# Reshaping a minibinder for bacterial DNA topoisomerase I

Target, from bacterial DNA topoisomerase I: MKGDEPIGVHPDTGVPIYVKTGRFGPYVEMTLEAGDWKLETGKKKTRGRPKTAAKRASIPKGTDLSQVTLADAVKYLSLPRELGNHPSTGKAVFSNTGRFGPYVGSDGEFRSIKKSPSNGLRASDPYTITLDEALDLLSAPKKPPKGVEVVKELGKHPRTGKLLVLYKSKQGLFLKKGLRRIYLPDSVSPDSLTPAEAAEYLK

Starting binder: MSIEEIEEAADAFRLIEEYQFLLLRKIENGDISAEEAKRRSKEIDKLEDIIYEKFENFDEDEEEYWKENQ

Folding the sequences together gives this model.
Amino acid sequence: MKGDEPIGVHPDTGVPIYVKTGRFGPYVEMTLEAGDWKLETGKKKTRGRPKTAAKRASIPKGTDLSQVTLADAVKYLSLPRELGNHPSTGKAVFSNTGRFGPYVGSDGEFRSIKKSPSNGLRASDPYTITLDEALDLLSAPKKPPKGVEVVKELGKHPRTGKLLVLYKSKQGLFLKKGLRRIYLPDSVSPDSLTPAEAAEYLK
Amino acid sequence: MSIEEIEEAADAFRLIEEYQFLLLRKIENGDISAEEAKRRSKEIDKLEDIIYEKFENFDEDEEEYWKENQ
């Protein structure tokens, strides 16, 4: 229970695991040993690597820290979990949990993992989801936010080749520039907007 | 914070978490020096600070997002 004593050792590595509290809430921490990685010279070292190489995992919100077991900590430390490679892109596919709940990800694309409504059990969660299940989630179209509608796919940006999409909210028609919304003048008609004109608004 | 801003923040944190995952893999494989790993870790800390500072009531907004979006 004390934060300066380990709750146990990881069964696979023998490395002590600690419960700590940080700026972003409680977490478990395991220090990676120097023998777990190669140095730039190729020479192996048994120990002596700086403690800055620690693996940490958040403890889920609402968890009673006094009841966190070693098995719980090992489970938390299994994330992020590499599931394999995406067959089309070759990029890693992983499962994780974060500030906005459990999800799968690959190459900057993410999809939430939803809990089953019927009995509270999860056929898919970040600790057990398979590559095939993650690929199914990643293949689904990402829904726009509530109150936002896809009006039209305009075509490819003439310089970058990225797909340009016209959206609508109650504030009006807009294009996305990264995380920002660039609202268009009321005079713009969706029927006549070209990819080149959209690209000019995105400058 | 609006709902749309919350969802964009979620994706921003997930991108940071993906980068951390890939960085950890590089460290474990010995593909990156200890100095470079430390430098990249500081960059991640700065990005998280920027996002956290923008969302004054972030914990409340995150909890509301969960209730609305499961």
């Amino acid at each position: 229970m004390k934060g300066d004593e380990p709750i146990g050792v990881h069964p696979d590595t023998g490395v002590p695991i600690y419960v700590k509290t940080g700026r972003f809430g409680p977490y478990v921490e395991m220090t990676l040993e120097a023998g777990d990685w190669k140095l730039e010279t190729g020479k192996k070292k048994t120990r002596g690597r700086p403690k800055t190489a620690a693996k940490r995992a958040s403890i889920p919100k609402g968890t009673d820290l006094s009841q966190v077991t070693l098995a719980d900590a090992v489970k938390y430390l299994s994330l992020p979990r590499e599931l394999g490679n995406h067959p089309s892109t070759g990029k890693a596919v992983f499962s994780n949990t974060g500030r906005f709940g459990p999800y799968v990800g690959s190459d900057g694309e993410f999809r939430s993992i939803k809990k089953s409504p019927s009995n509270g059990l999860r056929a898919s969660d970040p600790y057990t989801i398979t590559l095939d299940e993650a690929l199914d989630l990643l293949s689904a179209p990402k829904k726009p936010p509530k109150g936002v509608e896809v009006v039209k796919e305009l075509g490819k940006h003439p310089r970058t080749g990225k797909l340009l999409v016209l959206y609508k909210s109650k504030q009006g028609l807009f294009l996305k520039k990264g995380l920002r919304r660039i609202y268009l003048p009321d005079s713009v008609s969706p029927d006549s907007l070209t990819p080149a004109e959209a690209a000019e608004y995105l400058k | 914070m609006s709902i749309e801003e919350i969802e964009e923040a979620a994706d921003a944190f997930r991108l940071i978490e993906e980068y951390q995952f890939l960085l950890l893999r590089k460290i474990e494989n010995g593909d990156i020096s200890a100095e470079e790993a430390k430098r990249r870790s500081k960059e991640i800390d700065k990005l998280e600070d920027i996002i956290y500072e923008k969302f004054e009531n972030f914990d409340e907004d995150e909890e509301e997002y969960w209730k609305e979006n499961q």

The binder has 70 residues and three helices. Helix 1 runs across the target's Phe94, Tyr103 and Phe110, helix 2 reaches its Arg23 and Phe24, and helix 3 meets its Arg99–Phe100 loop. Every structure and outcome here is computed, and none is measured. Each trial makes swaps in the incumbent, the best binder so far.

1. Leu24→Glu + Phe58→Ile + Glu62→Ala. Leu24, in helix 1, rests against target Lys55. In helix 3, Phe58 touches target Arg99 and Phe100, and Glu62 touches Arg99. Predicted affinity rises, making this the incumbent. Glu24 forms a salt bridge with Lys55, while Ile58 and Ala62 both meet Phe100. Smaller nonpolar side chains may suit that ring, but no swap can be credited alone.

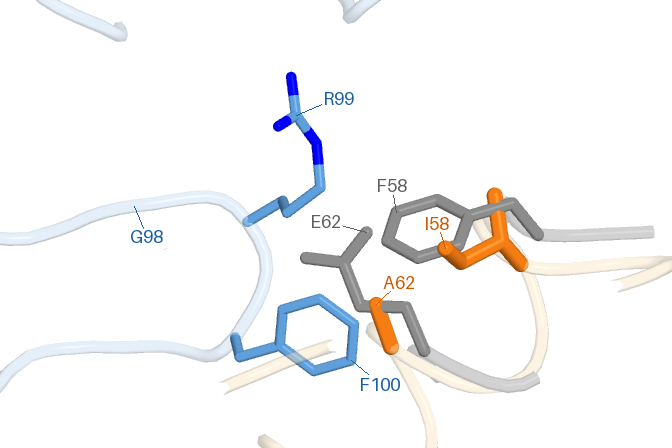
Glu62→Ala and Phe58→Ile beside target Arg99 and Phe100, with old side chains gray, new ones orange and target residues blue. These views use one predicted model apiece and draw its polar contacts as dashes; a bond that most other predictions lack is treated as absent in the text.

2. Glu17→Asp + Glu24→Asp. These helix 1 acids supply a hydrogen bond to target Tyr103 and the bridge to target Lys55, respectively. Predicted affinity holds about level, and the incumbent stays. Asp17 keeps its hydrogen bond, but the shorter Asp24 loses steady contact, suggesting that the bridge adds little.

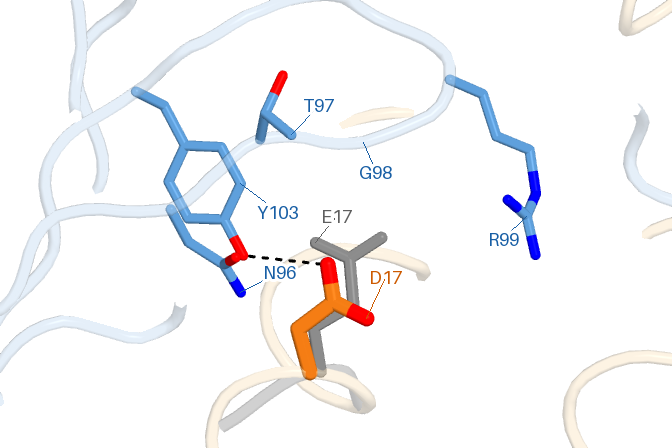
Glu17→Asp near target Asn96, Arg99 and Tyr103.

3. Glu17→Arg. The same hydrogen-bond partner of target Tyr103 changes, this time alone. The variant underperforms badly in silico and is dropped. No reliable binding arrangement emerges. Since Glu and Asp both fit, a long, positive side chain probably sits poorly so near target Arg99.

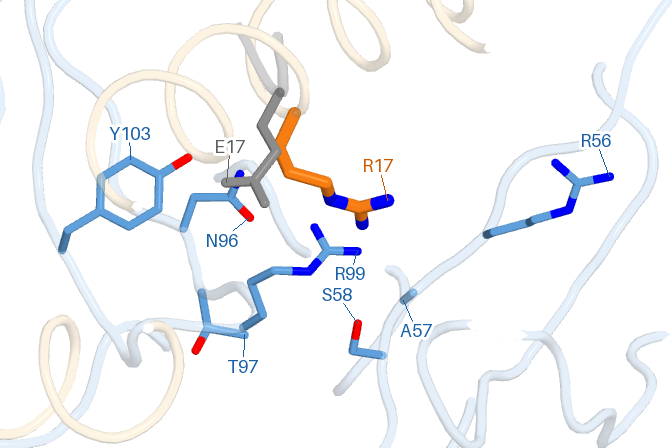
Glu17→Arg laid onto the earlier pose, near target Arg56, Arg99 and Tyr103.

4. Ile3→Pro. Ile3, at the start of helix 1, has no lasting contact with the target. The variant is predicted to bind more tightly and becomes the incumbent. Pro3 makes no steady contact either, though binder Ala34 now meets target Pro50 and binder Asn69 meets target Ser112. Proline often suits a helix's first turn, so the benefit may be indirect.

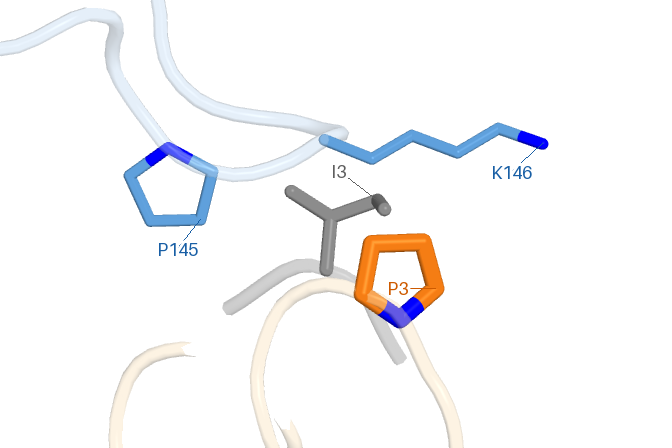
Ile3→Pro near target Pro145 and Lys146.

5. Arg14→Asn. From the middle of helix 1, Arg14 lies against target Tyr103 and Phe110 and hydrogen-bonds to the target's Ser112 and Phe100 backbone. Predicted affinity falls steeply, so Arg14 stays. The model cannot place the variant with confidence. Asparagine is likely too short and polar to cover these rings.

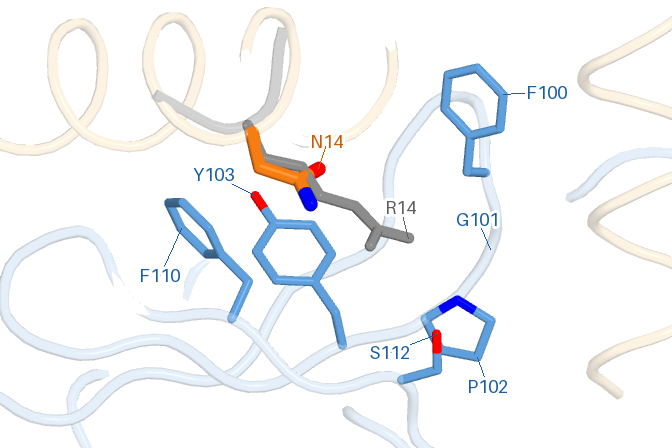
Arg14→Asn among target Phe100, Tyr103, Phe110 and Ser112.

6. Arg14→Phe + Tyr65→Trp. Arg14 has the contacts just described, and Tyr65, in helix 3, leans on target Phe100. The pair is expected to enhance affinity and is carried forward. Phe14 nestles among target Phe100, Tyr103 and Phe110, Trp65 stays on Phe100, and binder Asp11 gains a salt bridge to target Lys176. Covering the aromatic patch seems to matter more than arginine's hydrogen bonds, although Trp65 may contribute too.

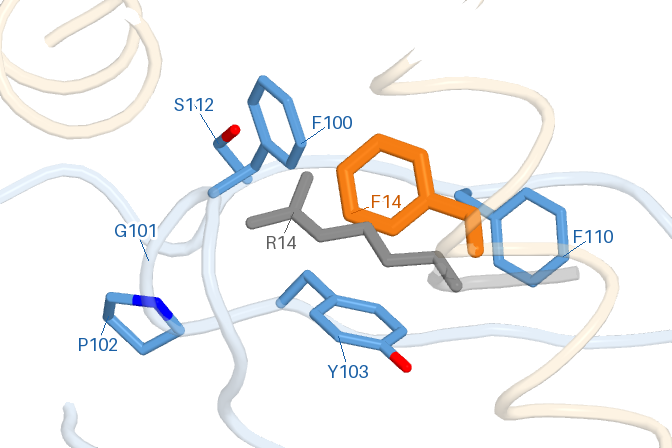
Arg14→Phe among target Phe100, Tyr103 and Phe110.

7. Pro3→Lys + Glu4→Pro + Asp11→Tyr. Along helix 1, Pro3 grazes target Lys146, Glu4 lies against target Arg181, and Asp11 pairs with target Lys142 and Lys176 while touching Leu179. These swaps are predicted to destabilize the complex severely and are discarded. The binder shifts, with Lys3 and Pro4 out of steady contact. Tyr11 reaches the target's Phe110, Leu179 and Gly108 backbone, but cannot form salt bridges. Removing acids from this basic region is a plausible cause.

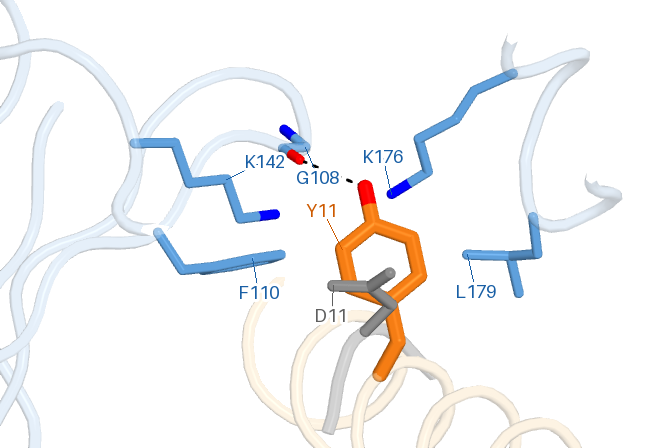
Asp11→Tyr near target Phe110, Lys142, Lys176 and Leu179.

8. Ala10→Ile + Asp11→Leu. Ala10 sits against target Phe100, and Asp11 bridges the same two lysines. This variant is predicted to bind far more weakly, leaving the incumbent in place. Leu11 touches target Phe110 and Leu179. Ile10 still meets Phe100, but the binder moves and its Trp65 loses that ring. Lost charge pairing, crowding at position 10, or both could be responsible.

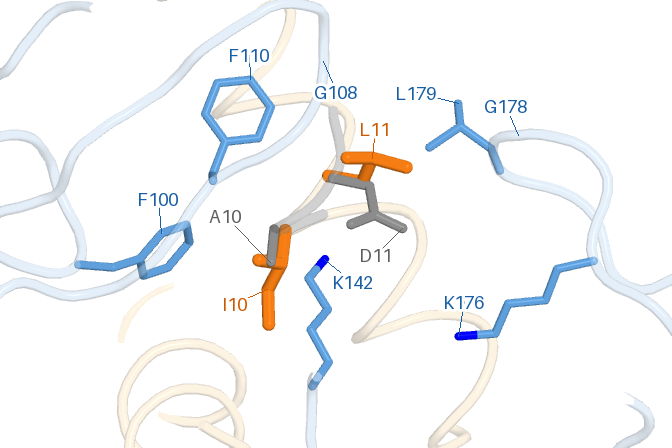
Asp11→Leu and Ala10→Ile near target Phe100, Phe110, Lys142 and Lys176.

9. Asp59→Arg. In helix 3, Asp59 only brushes target Arg99. The swap is expected to reduce affinity sharply and is not kept. Arg59 lands near target Lys61, and binder Tyr52 loses contact with Arg99. Repulsion between positive charges is the likely reason, showing how a peripheral residue can matter.

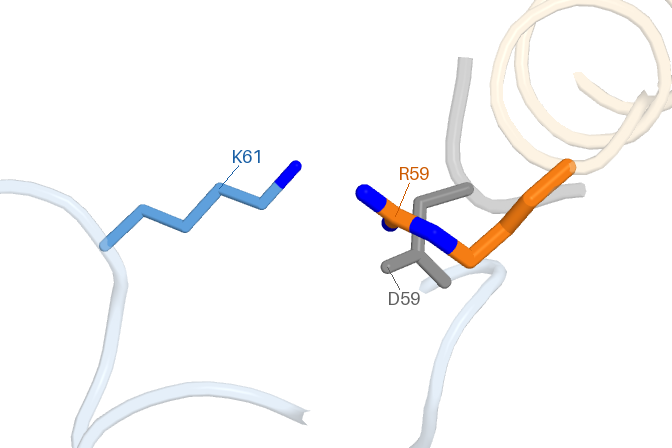
Asp59→Arg near target Lys61, with the old binder laid onto the new pose.

10. Phe21→Ile + Gln70→Glu. Phe21, in helix 1, covers target Pro80, Glu82, Ala92 and Phe94, while the terminal Gln70 touches target Lys115. A large fall in predicted affinity rules the pair out. The binder shifts, Ile21 retains only Pro80 and Phe94, and Glu70 merely skims target Lys114 and Lys115. Isoleucine may underfill the ring's space, though its effect is not isolated.

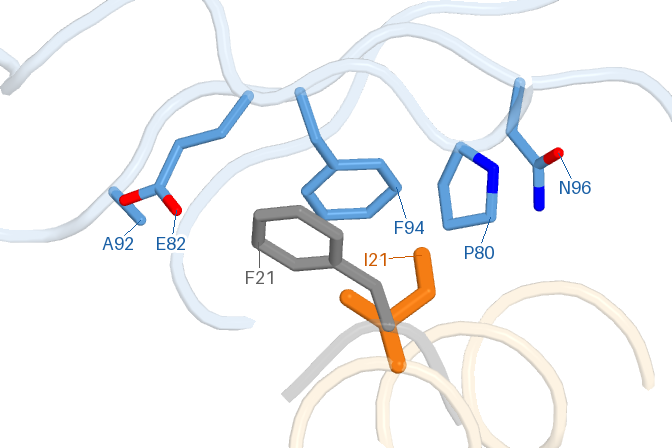
Phe21→Ile against target Pro80, Glu82, Ala92 and Phe94.

11. Glu24→His. Glu24 now touches target Pro80 as well as pairing with Lys55. In silico the variant performs much like the incumbent, which remains. His24 gives up the bridge and rests on target Leu32. As with aspartate, the position looks tolerant.

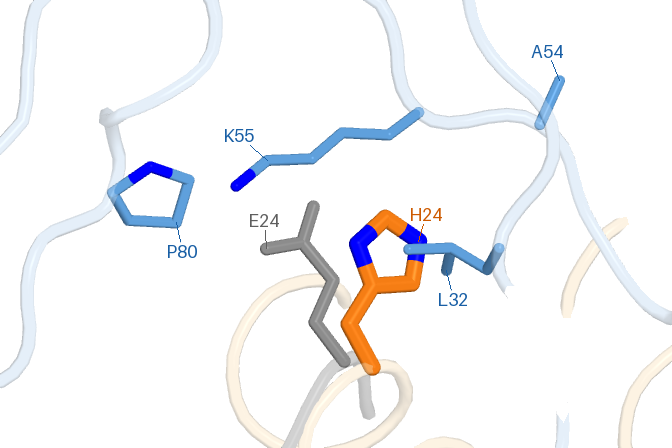
Glu24→His near target Leu32, Lys55 and Pro80.

12. Phe13→Met + Ala37→Val + Ser41→Ile. Phe13, in helix 1, lies on target Arg99 and Phe100, while Ala37 and Ser41, in helix 2, graze target Ala53. The trio underperforms by a wide margin in silico and is set aside. Met13 keeps only Phe100, and neither Val37 nor Ile41 holds a target contact. Losing touch with Arg99 may hurt, as may placing β-branched residues in helix 2.

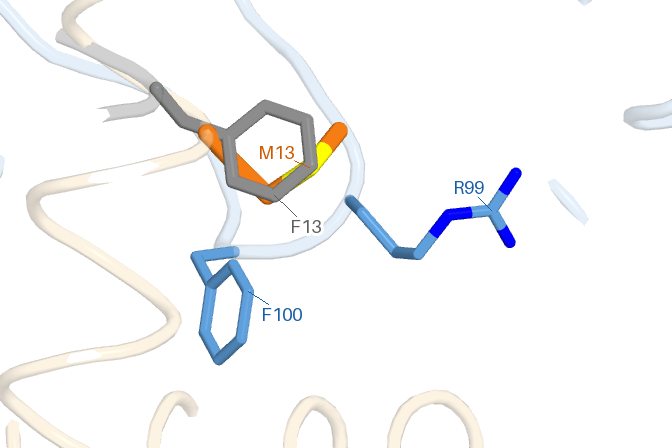
Phe13→Met beside target Arg99 and Phe100.

13. Phe13→Asn + Lys38→Arg. Phe13 again starts on target Arg99 and Phe100, and Lys38, in helix 2, makes glancing contact with target Lys51. The swaps are predicted to stabilize the complex, giving a new incumbent. Asn13 keeps both neighbors and adds a hydrogen bond to Arg99. Arg38 hydrogen-bonds to the Lys51 backbone and touches target Thr52. Either new polar contact could explain the gain.

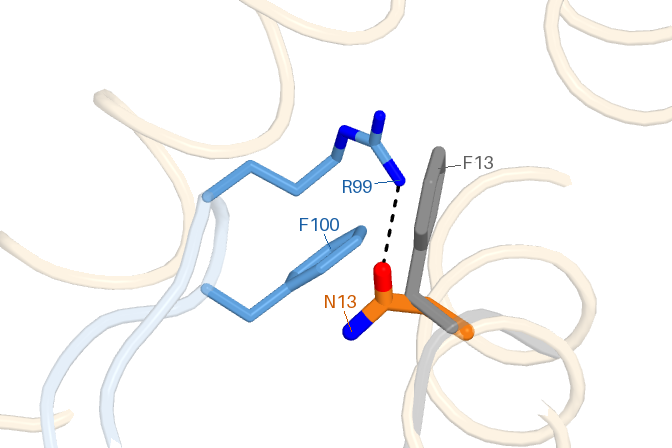
Phe13→Asn beside target Arg99 and Phe100.

14. Glu4→Val + Asn13→Tyr + Glu18→Met. In helix 1, Glu4 touches target Arg181 and hydrogen-bonds to target Tyr183, and Asn13 bonds to target Arg99. Glu18 lies across target Phe94 and Phe110 while bonding to the backbone of target Asp107 and Gly108. Predicted affinity falls heavily, and the swaps are dropped. The binder shifts and Val4 is left nearly out of reach. Tyr13 and Met18 keep much of the packing but none of the hydrogen bonds, which nonpolar contact apparently cannot replace here.

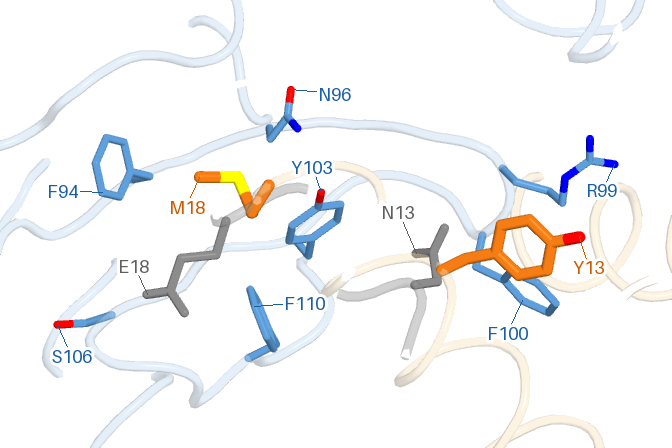
Glu18→Met and Asn13→Tyr near target Phe94, Arg99, Phe100 and Phe110.

15. Glu4→Leu + Ala62→Leu. Glu4 engages target Arg181 and Tyr183, and Ala62 sits against target Arg99 and Phe100. The variant is predicted to bind much more weakly and is rejected. No dependable model of the complex results. Leu4 removes a polar partner and Leu62 may crowd the loop, but the two effects cannot be separated.

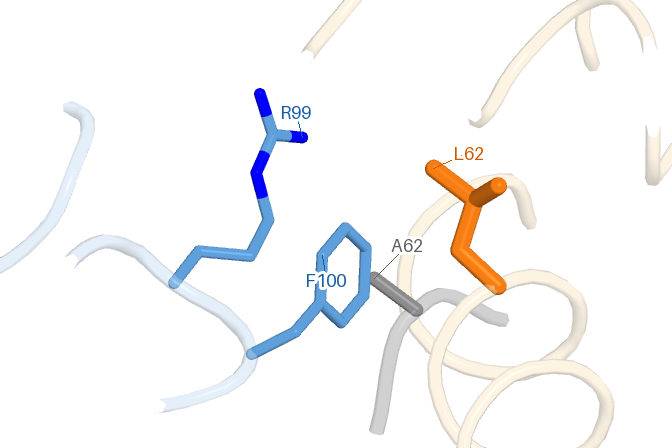
Ala62→Leu beside target Arg99 and Phe100.

The best design is the one from trial 13, which far outperforms the start in silico and has a confidently predicted interface. It carries Ile3→Pro + Phe13→Asn + Arg14→Phe + Leu24→Glu + Lys38→Arg + Phe58→Ile + Glu62→Ala + Tyr65→Trp.

Final binder: MSPEEIEEAADANFLIEEYQFLLERKIENGDISAEEARRRSKEIDKLEDIIYEKFENIDEDAEEWWKENQ

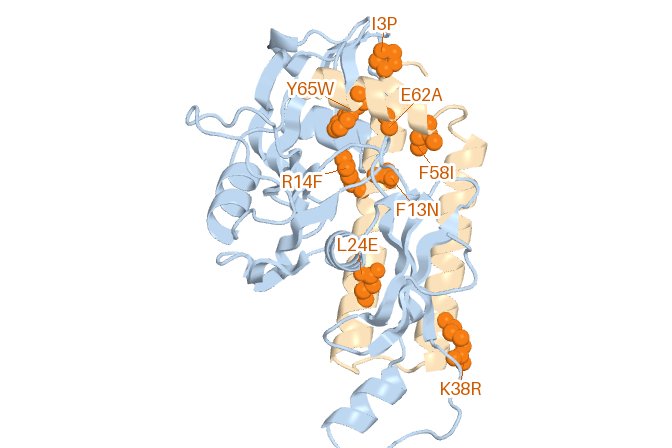
The final complex, with the target pale blue, the binder pale orange and side chains changed from the start as orange spheres.

For this target, the predictions favor a nonpolar center ringed by polar partners. Binder position 14 needs a large side chain, such as Phe, over target Phe100, Tyr103 and Phe110, and Phe21 suits the patch at target Phe94. Binder Ala10, Ile58, Ala62 and Trp65 surround target Phe100, where extra bulk at 10 or 62 looks risky.

Around that center, the predictions favor binder acids: Glu4 by target Arg181 and Tyr183, Asp11 by Lys142 and Lys176, Glu or Asp at 17 by Tyr103, Glu18 by the Asp107–Gly108 backbone, and Asp59 by Arg99. Binder Asn13 and Arg38 add hydrogen bonds, Pro3 helps without steady contact, and position 24 allows some choice.

The clearest things to avoid, each tested alone, are asparagine at binder position 14 and arginine at 17 or 59. Replacing the acids at 4, 11 or 18 with uncharged residues is also disfavored, though that evidence comes only from combined swaps.